The binder covers a patch of the bacterial NGG1p interacting factor NIF3 where helices, strands and loops meet. In the middle is a loop bearing histidine, proline, tyrosine and glutamate. To one side lie helices with basic side chains, and to the other, strands that present a phenylalanine, a histidine and several acidic residues.

Target sequence: MYLIGCYVPESHLEKVKTALFEKGGGQLGNYDCCAWQTRGTGQFRPLAHSTPFSGETGKIHREDEYKLELICKNDIVGDIIETLIRVHPYETPAYHVIKMETVDIPTSTES

The binder is a helical miniprotein of 85 residues, starting from this sequence: GLSPEVKELLRSIAKTYMDAVFKKGLSAREAKELVKEAFEELKDYGVSVEDAVKGLREEFKDLPKQPGSGRGVKSLIDYLIKFFQ

The predicted pose of the binder on its target:
């Protein structure tokens, strides 16, 4: 299983979730559409370029956005990320992919 | 120095792109297609990439601000720079 996290403005939160769910993201046992989102403040500072770019570079920009988290199976992670990039409102969306460890519970009941 | 025609083109590009993303809910990929022909026209005017970026940033100052606008502006400027390469 992978944990997928990405950062999305409110305007596209539901569209991005729907697109990732349709590709098989957020499936856990007998549940689908599984996700977590939290509203927060993102920030960035554009790096200096040529002199024509300096007017907006060097200043920290802060914007409201959502962190969206969902899980997916290993075999679809490529399709999930490709879909995220395709539907996202930003050219280069911020995201991360984390491999989840499997933890065995010693007292499981066989049937 | 940008001509009135180029300034009007840059304003149209900025408004079309931001409306596509934030009013119509389009992706960056979809919004880029709506302004592609206008970028071709901008190149035909012979505007340098530096002047086009500066002019485009100037037009954004007058557009409505909302959550994600800063990233949207950055995305369009990055596309302009890549398009002119």
């Amino acid at each position: 299983m992978y944990l997928i996290g990405c950062y999305v403005p409110e305007s596209h939160l539901e569209k991005v979730k729907t697109a990732l769910f349709e590709k098989g993201g957020g499936q856990l046992g007998n549940y689908d559409c599984c996700a977590w989102q939290t509203r927060g403040t993102g920030q960035f500072r554009p790096l200096a370029h040529s002199t024509p770019f300096s007017g907006e570079t060097g200043k920290i920009h802060r914007e409201d956005e959502y962190k969206l988290e969902l899980i997916c199976k290993n075999d679809i992670v490529g399709d999930i990320i490709e879909t995220l990039i395709r539907v996202h409102p930003y050219e280069t969306p911020a995201y991360h992919v984390i491999k989840m460890e499997t933890v065995d519970i010693p007292t499981s009941t066989e049937s | 120095g940008l001509s009135p025609e180029v300034k009007e083109l840059l304003r149209s590009i900025a408004k079309t792109y931001m409306d596509a993303v934030f009013k119509k809910g389009l992706s960056a990929r979809e919004a880029k297609e709506l302004v592609k022909e206008a970028f071709e026209e901008l190149k035909d005017y012979g505007v340098s990439v530096e002047d086009a970026v500066k002019g485009l940033r100037e037009e954004f100052k007058d557009l409505p601000k909302q959550p994600g606008s800063g990233r949207g502006v950055k995305s369009l400027i990055d596309y302009l720079i890549k398009f002119f390469q």

All structures and effects on binding described here come from computational prediction, and none from laboratory measurement. Each variant carries substitutions in the binder and is compared with the template, the best design up to that point.

## Tyrosine at position 69

Tyrosine in place of Ser69 leaves predicted affinity about the same. The serine, in the binder's fourth helix, only grazes target Glu63, and the much larger ring does no more. Nearby, binder Pro67 loses its packing against target Asp64. The added aromatic surface seems to find no partner, and the starting design remains the template.

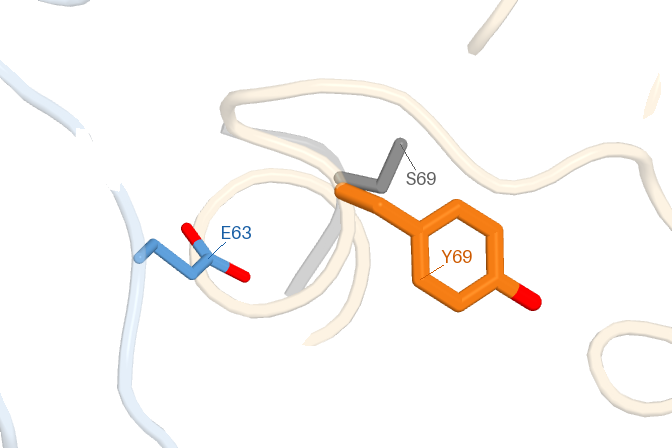
Tyrosine in place of Ser69 near target Glu63, with the old side chain in gray, the new one in orange and the target's residues in blue. These views use one predicted model apiece and draw its polar contacts as dashes; some don't hold up in repeat predictions, and the text doesn't count them.

## Glutamate at position 74

With glutamate in place of Lys74, the design is a better predicted binder. The lysine, also in helix 4, hardly reaches target Phe44, whereas the glutamate rests against both Phe44 and Pro46. Charged side chains have methylene groups that can pack on rings, which may be what helps here.

Farther along the helix, binder Ile81 meets target His49, and binder Lys82 forms a salt bridge with target Glu91. In helix 3, binder Val53 and Arg57 let go of target Phe53 and Glu56, respectively. The gain may therefore reflect better seating of helix 4 as a whole. This variant becomes the template.

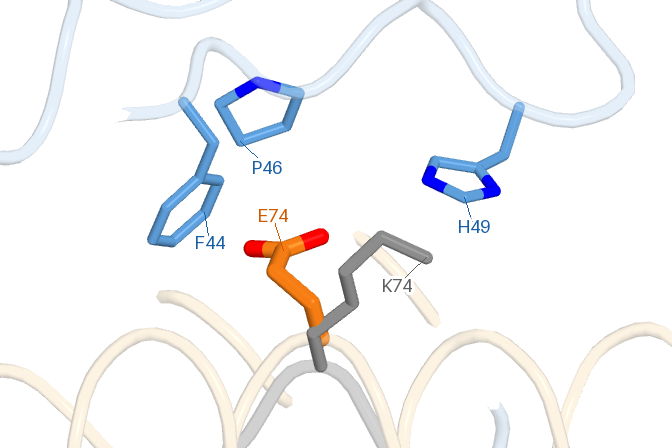
Glutamate in place of Lys74, with target Phe44, Pro46 and His49.

## Arginine at position 21

Arginine in place of Val21 is computed to be highly unfavorable. In the template, this helix 1 valine packs against target Pro89 while its backbone hydrogen-bonds to target His12. The variant cannot be placed reliably on the target, so its contacts are unknown. A long, charged side chain plausibly fits badly where a compact, nonpolar one sat. Val21 stays.

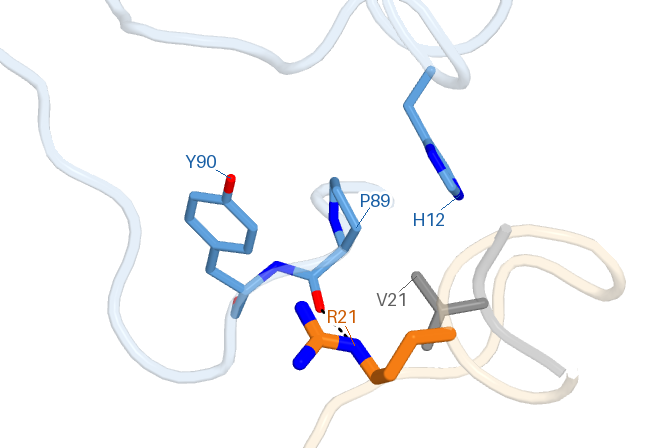
Arginine in place of Val21, with target His12, Pro89 and Tyr90.

## Threonine at position 75

Predicted affinity is lower with threonine in place of Ser75. From helix 4, the serine lies against target Tyr90 and Glu91 and hydrogen-bonds to the backbone of the latter. Threonine keeps the hydroxyl but only brushes these residues, suggesting that its extra methyl group prevents a close approach.

The salt bridge from binder Lys82 to target Glu91 also disappears, as does the backbone hydrogen bond from binder Arg71 to target Glu63. New packing around target Phe53 apparently does not compensate, and the template keeps serine.

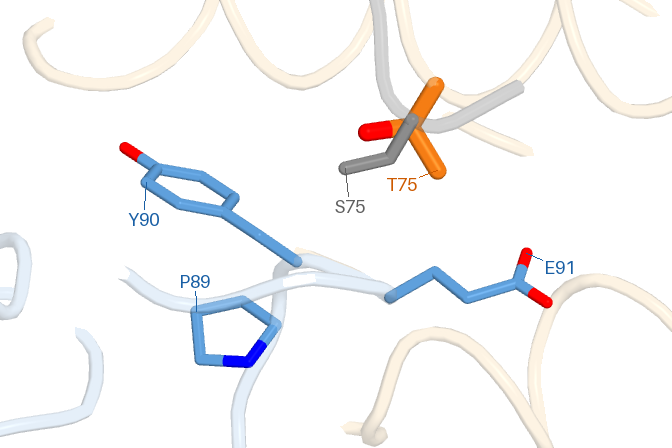
Threonine in place of Ser75, beside target Pro89, Tyr90 and Glu91.

## Phenylalanine at position 72

Phenylalanine in place of Gly72 makes a poorer predicted binder. The glycine, in helix 4, has only marginal contact with target Tyr90, while the ring reaches target Pro9, His12, Pro89 and Tyr90. However, the binder shifts on the target, and its Ser27 loses both a hydrogen bond to the backbone of target Arg86 and packing against target Val87.

The ring probably needs more room than the site offers, gaining its own contacts at the expense of others. It is not carried forward.

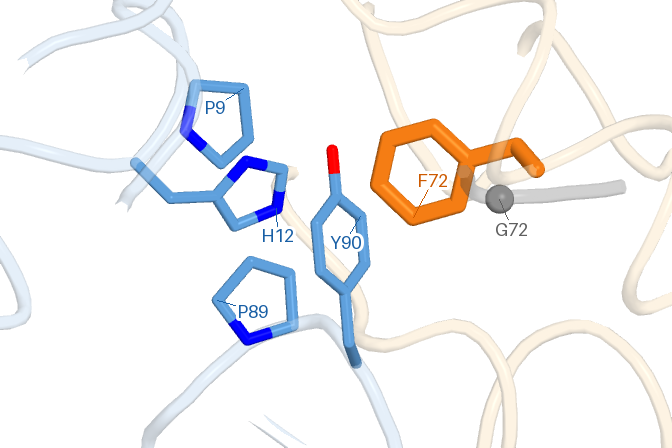
Phenylalanine in place of Gly72, among target Pro9, His12, Pro89 and Tyr90.

## Methionine at 17 and threonine at 49

A variant with methionine in place of Tyr17 and threonine in place of Val49 is expected to be a much weaker binder. In the template, Tyr17 of helix 1 just skims target Pro89, and Val49 of helix 3 has no consistent contact with the target. The variant yields no dependable model of the complex.

Such sparse contacts do not explain the loss. The binder's own fold may be disturbed, but neither substitution can be singled out, and both are dropped.

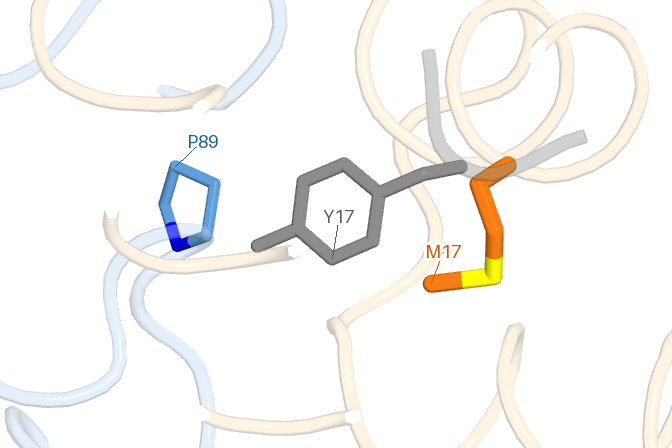
Methionine in place of Tyr17, near target Pro89.

## Leucine at position 36

Leucine in place of Lys36 is computed to be neutral. Neither side chain engages the target steadily from this helix 2 position, so the added hydrophobic surface presumably has nothing on the target to cover. Binder Ser75 loses its packing against target Tyr90 at no evident cost. The template is unchanged.

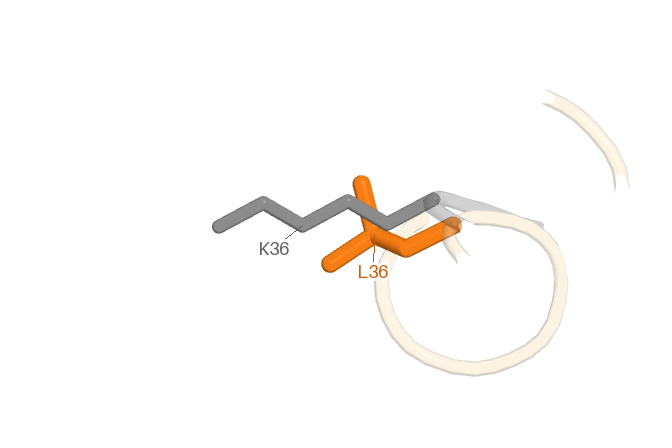
Leucine in place of Lys36, with no target residue near enough to be drawn.

## Valine at position 72

Predicted affinity is higher with valine in place of Gly72. Where glycine scarcely meets target Tyr90, valine packs against it. Binder Phe22 also gains contact with target Ser11, although binder Val21 eases away from target Pro89.

Unlike phenylalanine at this position, valine leaves the binder seated as before. Together, the two variants suggest a small gap that a compact hydrophobic group can fill but a large ring overfills. Val72 joins Glu74 in the template.

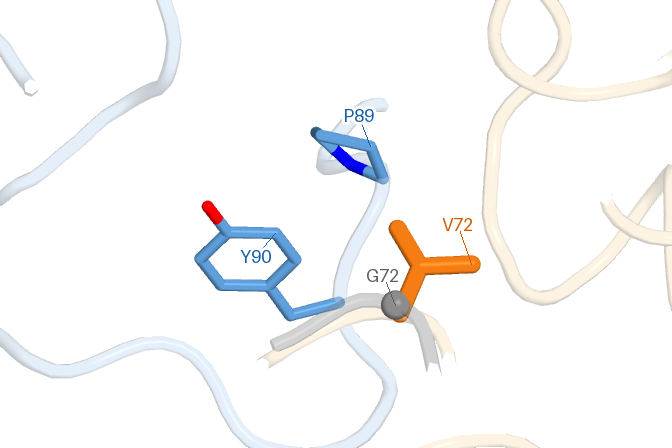
Valine in place of Gly72, with target Pro89 and Tyr90.

## Serine at position 28

Serine in place of Ala28 gives an equally good predicted binder. The alanine, at the start of helix 2, sits against target Tyr90 and shares a backbone-to-backbone hydrogen bond with target His88. Serine preserves both and adds a hydrogen bond to target Glu91.

A hydroxyl must give up water to bond across an interface, which may be why the addition brings no net gain. The template retains alanine.

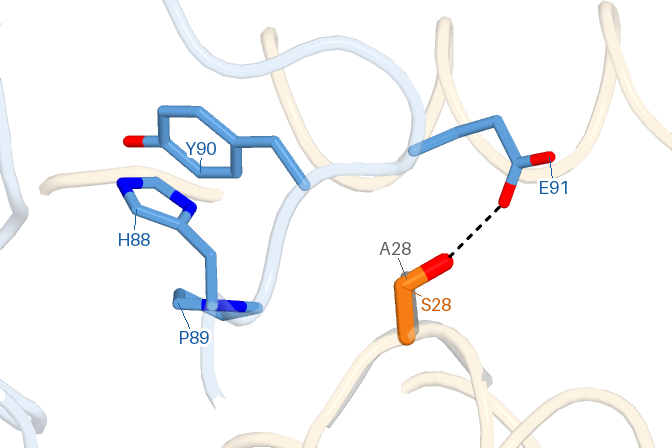
Serine in place of Ala28, beside target His88, Pro89, Tyr90 and Glu91.

## Leucine at position 71

With leucine in place of Arg71, the design is expected to be a weaker binder. This helix 4 arginine lies against target Phe44 and Tyr90 and hydrogen-bonds to the backbone of target Thr92. Leucine maintains the packing but has no polar tip to make that bond.

A new backbone hydrogen bond from binder Gly68 to target Glu63 seems insufficient to offset the loss. The site appears to reward arginine's combination of a long stem and a hydrogen-bonding end, and Arg71 stays.

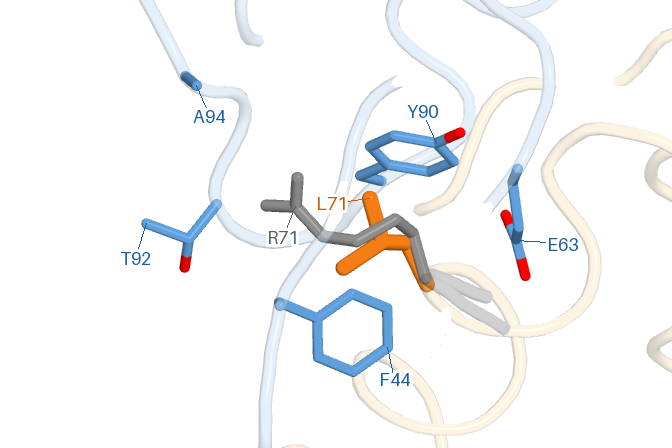
Leucine in place of Arg71, with target Phe44, Glu63, Tyr90 and Thr92.

## Glutamine at position 28

Glutamine in place of Ala28 makes a far poorer predicted binder. Alanine fits against target Tyr90 with its backbone bonded to that of target His88, but with glutamine no trustworthy bound arrangement emerges. Because serine is tolerated, size is a likelier cause than polarity: backbones this close together may leave little room for a long side chain. The substitution is set aside.

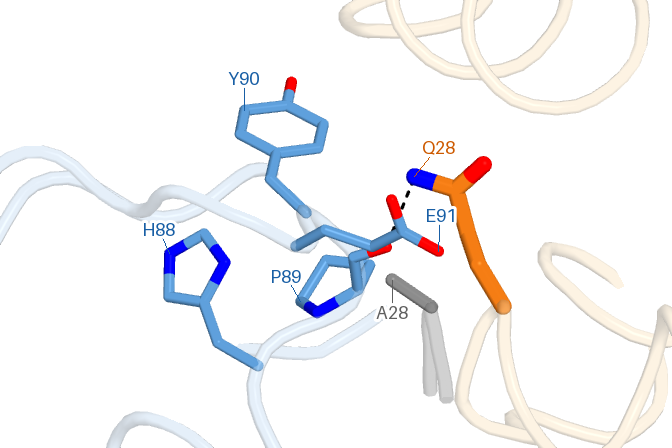
Glutamine in place of Ala28, with target His88, Pro89, Tyr90 and Glu91.

## Glutamine at position 21

Predicted affinity is much lower with glutamine in place of Val21. In the current template, valine is only in light contact with target His12 and Pro89. Glutamine packs against the proline and makes a backbone hydrogen bond to the histidine, while binder Lys24 gains a backbone hydrogen bond to target Lys15.

These added contacts do not account for the result. Since arginine also fares badly here, the position may need a compact, nonpolar residue, perhaps to support the binder's own structure. Valine is kept.

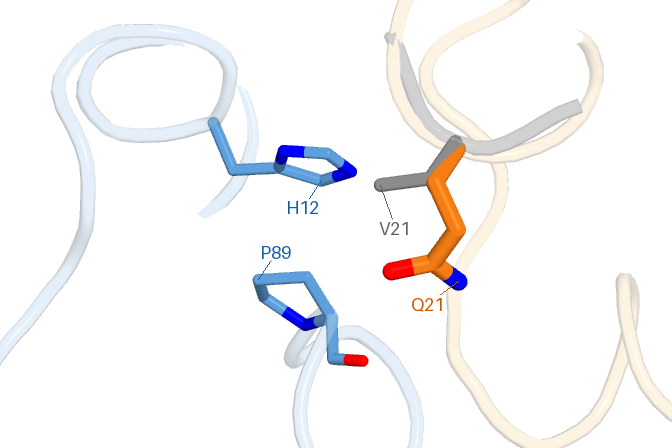
Glutamine in place of Val21, near target His12 and Pro89.

## Threonine at 27 and valine at 52

Threonine in place of Ser27, together with valine in place of Ala52, is computed to be unfavorable. The serine, in the loop before helix 2, hydrogen-bonds to the backbone of target Arg86 and rests on target Val87. Threonine retains the packing but loses the bond. Binder position 52, in helix 3, makes no lasting contact with the target as either residue.

The missing bond is a plausible cause, though an effect of valine within the binder cannot be excluded. Neither substitution is adopted.

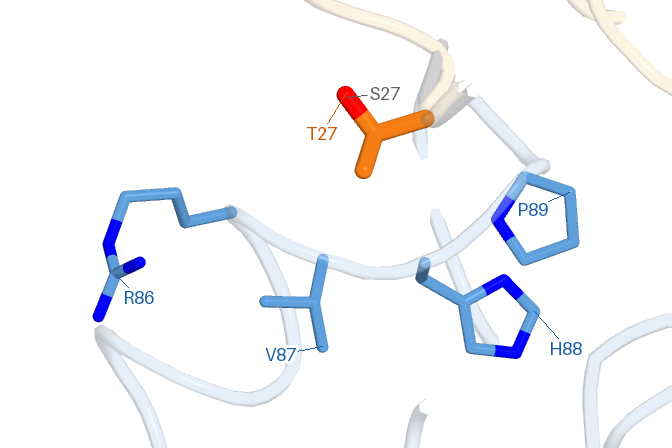
Threonine in place of Ser27, with target Arg86, Val87, His88 and Pro89.

## Arginine at position 28

The variant with arginine in place of Ala28 is expected to be a far weaker binder. Arginine hydrogen-bonds to the backbone of target Ile85, His88 and Tyr90, packs along the central loop and forms a salt bridge with target Glu91.

Yet alanine's backbone-to-backbone bond with target His88 is gone. Binder Leu26 also loses its bond to target His12, and binder Ser27 releases target Arg86 and Val87. The long side chain seems to displace a closely fitted stretch of the binder that matters more than the new contacts. Alanine remains.

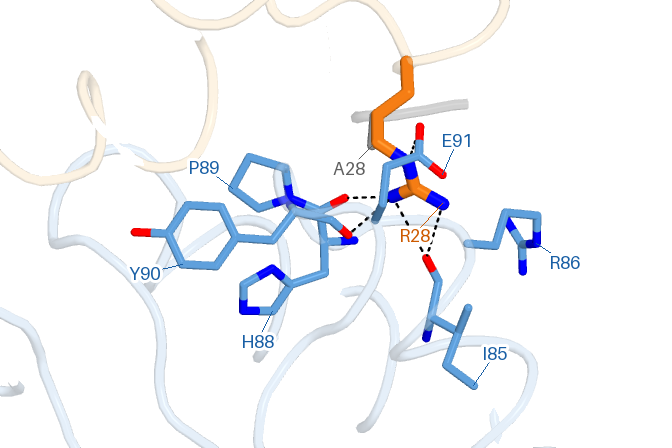
Arginine in place of Ala28, with target Ile85, Arg86, His88, Pro89, Tyr90 and Glu91.

## Leucine at position 68

Leucine in place of Gly68 is computed to be strongly unfavorable. The glycine, in the loop leading into helix 4, makes glancing contact with target Pro9, Glu63, Asp64 and Tyr90. With leucine, the binder's position on the target becomes uncertain.

Glycine fits tight spaces and allows backbone angles that other residues resist, and either property could matter here. The template keeps it.

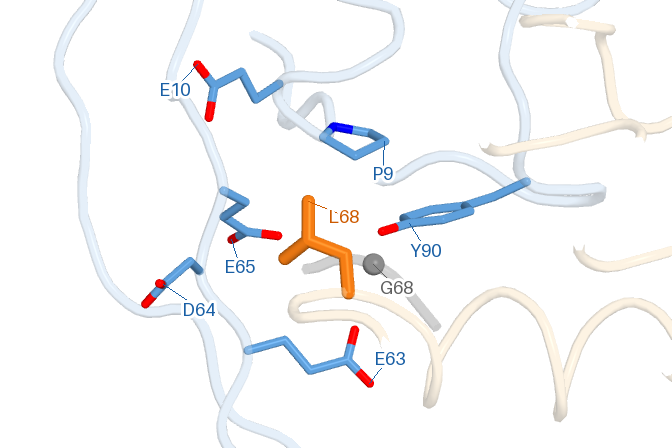
Leucine in place of Gly68, with target Pro9, Glu10, Glu63, Asp64, Glu65 and Tyr90.

## Glutamate at 70 and isoleucine at 79

Glutamate in place of Gly70 and isoleucine in place of Tyr79 together make a better predicted binder. Both sit in helix 4. Glycine offers only a backbone hydrogen bond to target Glu63. Glutamate keeps it, packs against target Phe44, His61 and Glu63, and hydrogen-bonds to His61, despite the like charge of Glu63 nearby.

Isoleucine settles against target Glu91, whereas the tyrosine had no stable contact with the target. Meanwhile, binder Lys32 loses its packing and salt bridge with that glutamate. Either substitution, or both, could supply the gain, and the pair enters the template.

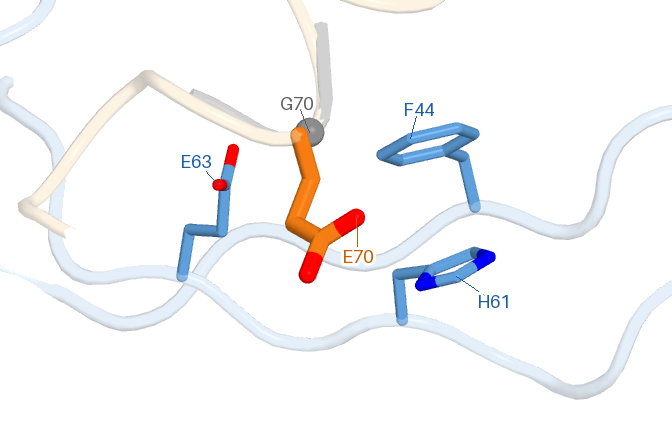
Glutamate in place of Gly70, with target Phe44, His61 and Glu63.

## Arginine at position 70

Predicted affinity is essentially unchanged with arginine in place of Glu70. Arginine likewise packs against target Phe44, His61 and Glu63 and keeps the same hydrogen-bonding partners, though neighboring binder Arg71 loses its backbone bond to target Glu63.

Reversing the charge removes a possible repulsion but creates no salt bridge. This suggests that reach and hydrogen bonding matter more here than the sign of the charge. Glu70 stays.

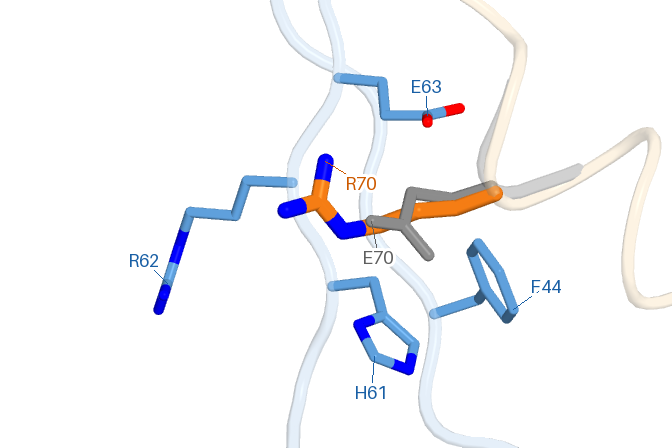
Arginine in place of Glu70, with target Phe44, His61, Arg62 and Glu63.

## The resulting design

The best design of the series has this sequence: GLSPEVKELLRSIAKTYMDAVFKKGLSAREAKELVKEAFEELKDYGVSVEDAVKGLREEFKDLPKQPGSERVVESLIDILIKFFQ

It carries glutamate in place of Gly70, valine in place of Gly72, glutamate in place of Lys74 and isoleucine in place of Tyr79. It is a far better predicted binder than the starting design, and its interface is modelled with confidence.

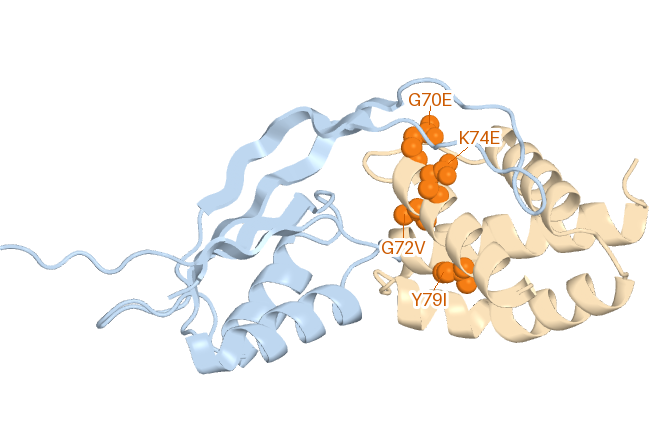
The whole final complex, with the target in pale blue, the binder in pale orange and the side chains that differ from the start as orange spheres.

The predictions favor a binder that holds the target's central loop, His88 to Glu91, with two regions. The first, binder Gly25 to Glu30, relies largely on hydrogen bonds involving backbone atoms, made with target His12, Lys15, Arg86 and His88. It is best served by a small residue at binder position 28, alanine or serine. Serine is also the safer choice at 27, although threonine appears there only alongside another substitution.

The second is helix 4, which carries every retained substitution. Here the predictions favor a long polar side chain of either charge at 70, arginine at 71 against target Phe44 and Tyr90, a compact hydrophobic residue at 72, glutamate at 74 against target Phe44 and Pro46, and serine at 75 to reach the backbone of target Glu91. Isoleucine at 79 adds packing, though its benefit is not separated from that of position 70.

The predictions disfavor long side chains at binder position 28, long polar ones in place of Val21, bulk in place of Gly68, a large ring at 72 and branching at 75. Replacing Tyr17 and Val49 together also calls for caution, despite their minimal contact with the target. On this surface, added contacts appear to help only when they preserve the binder's close fit around the central loop.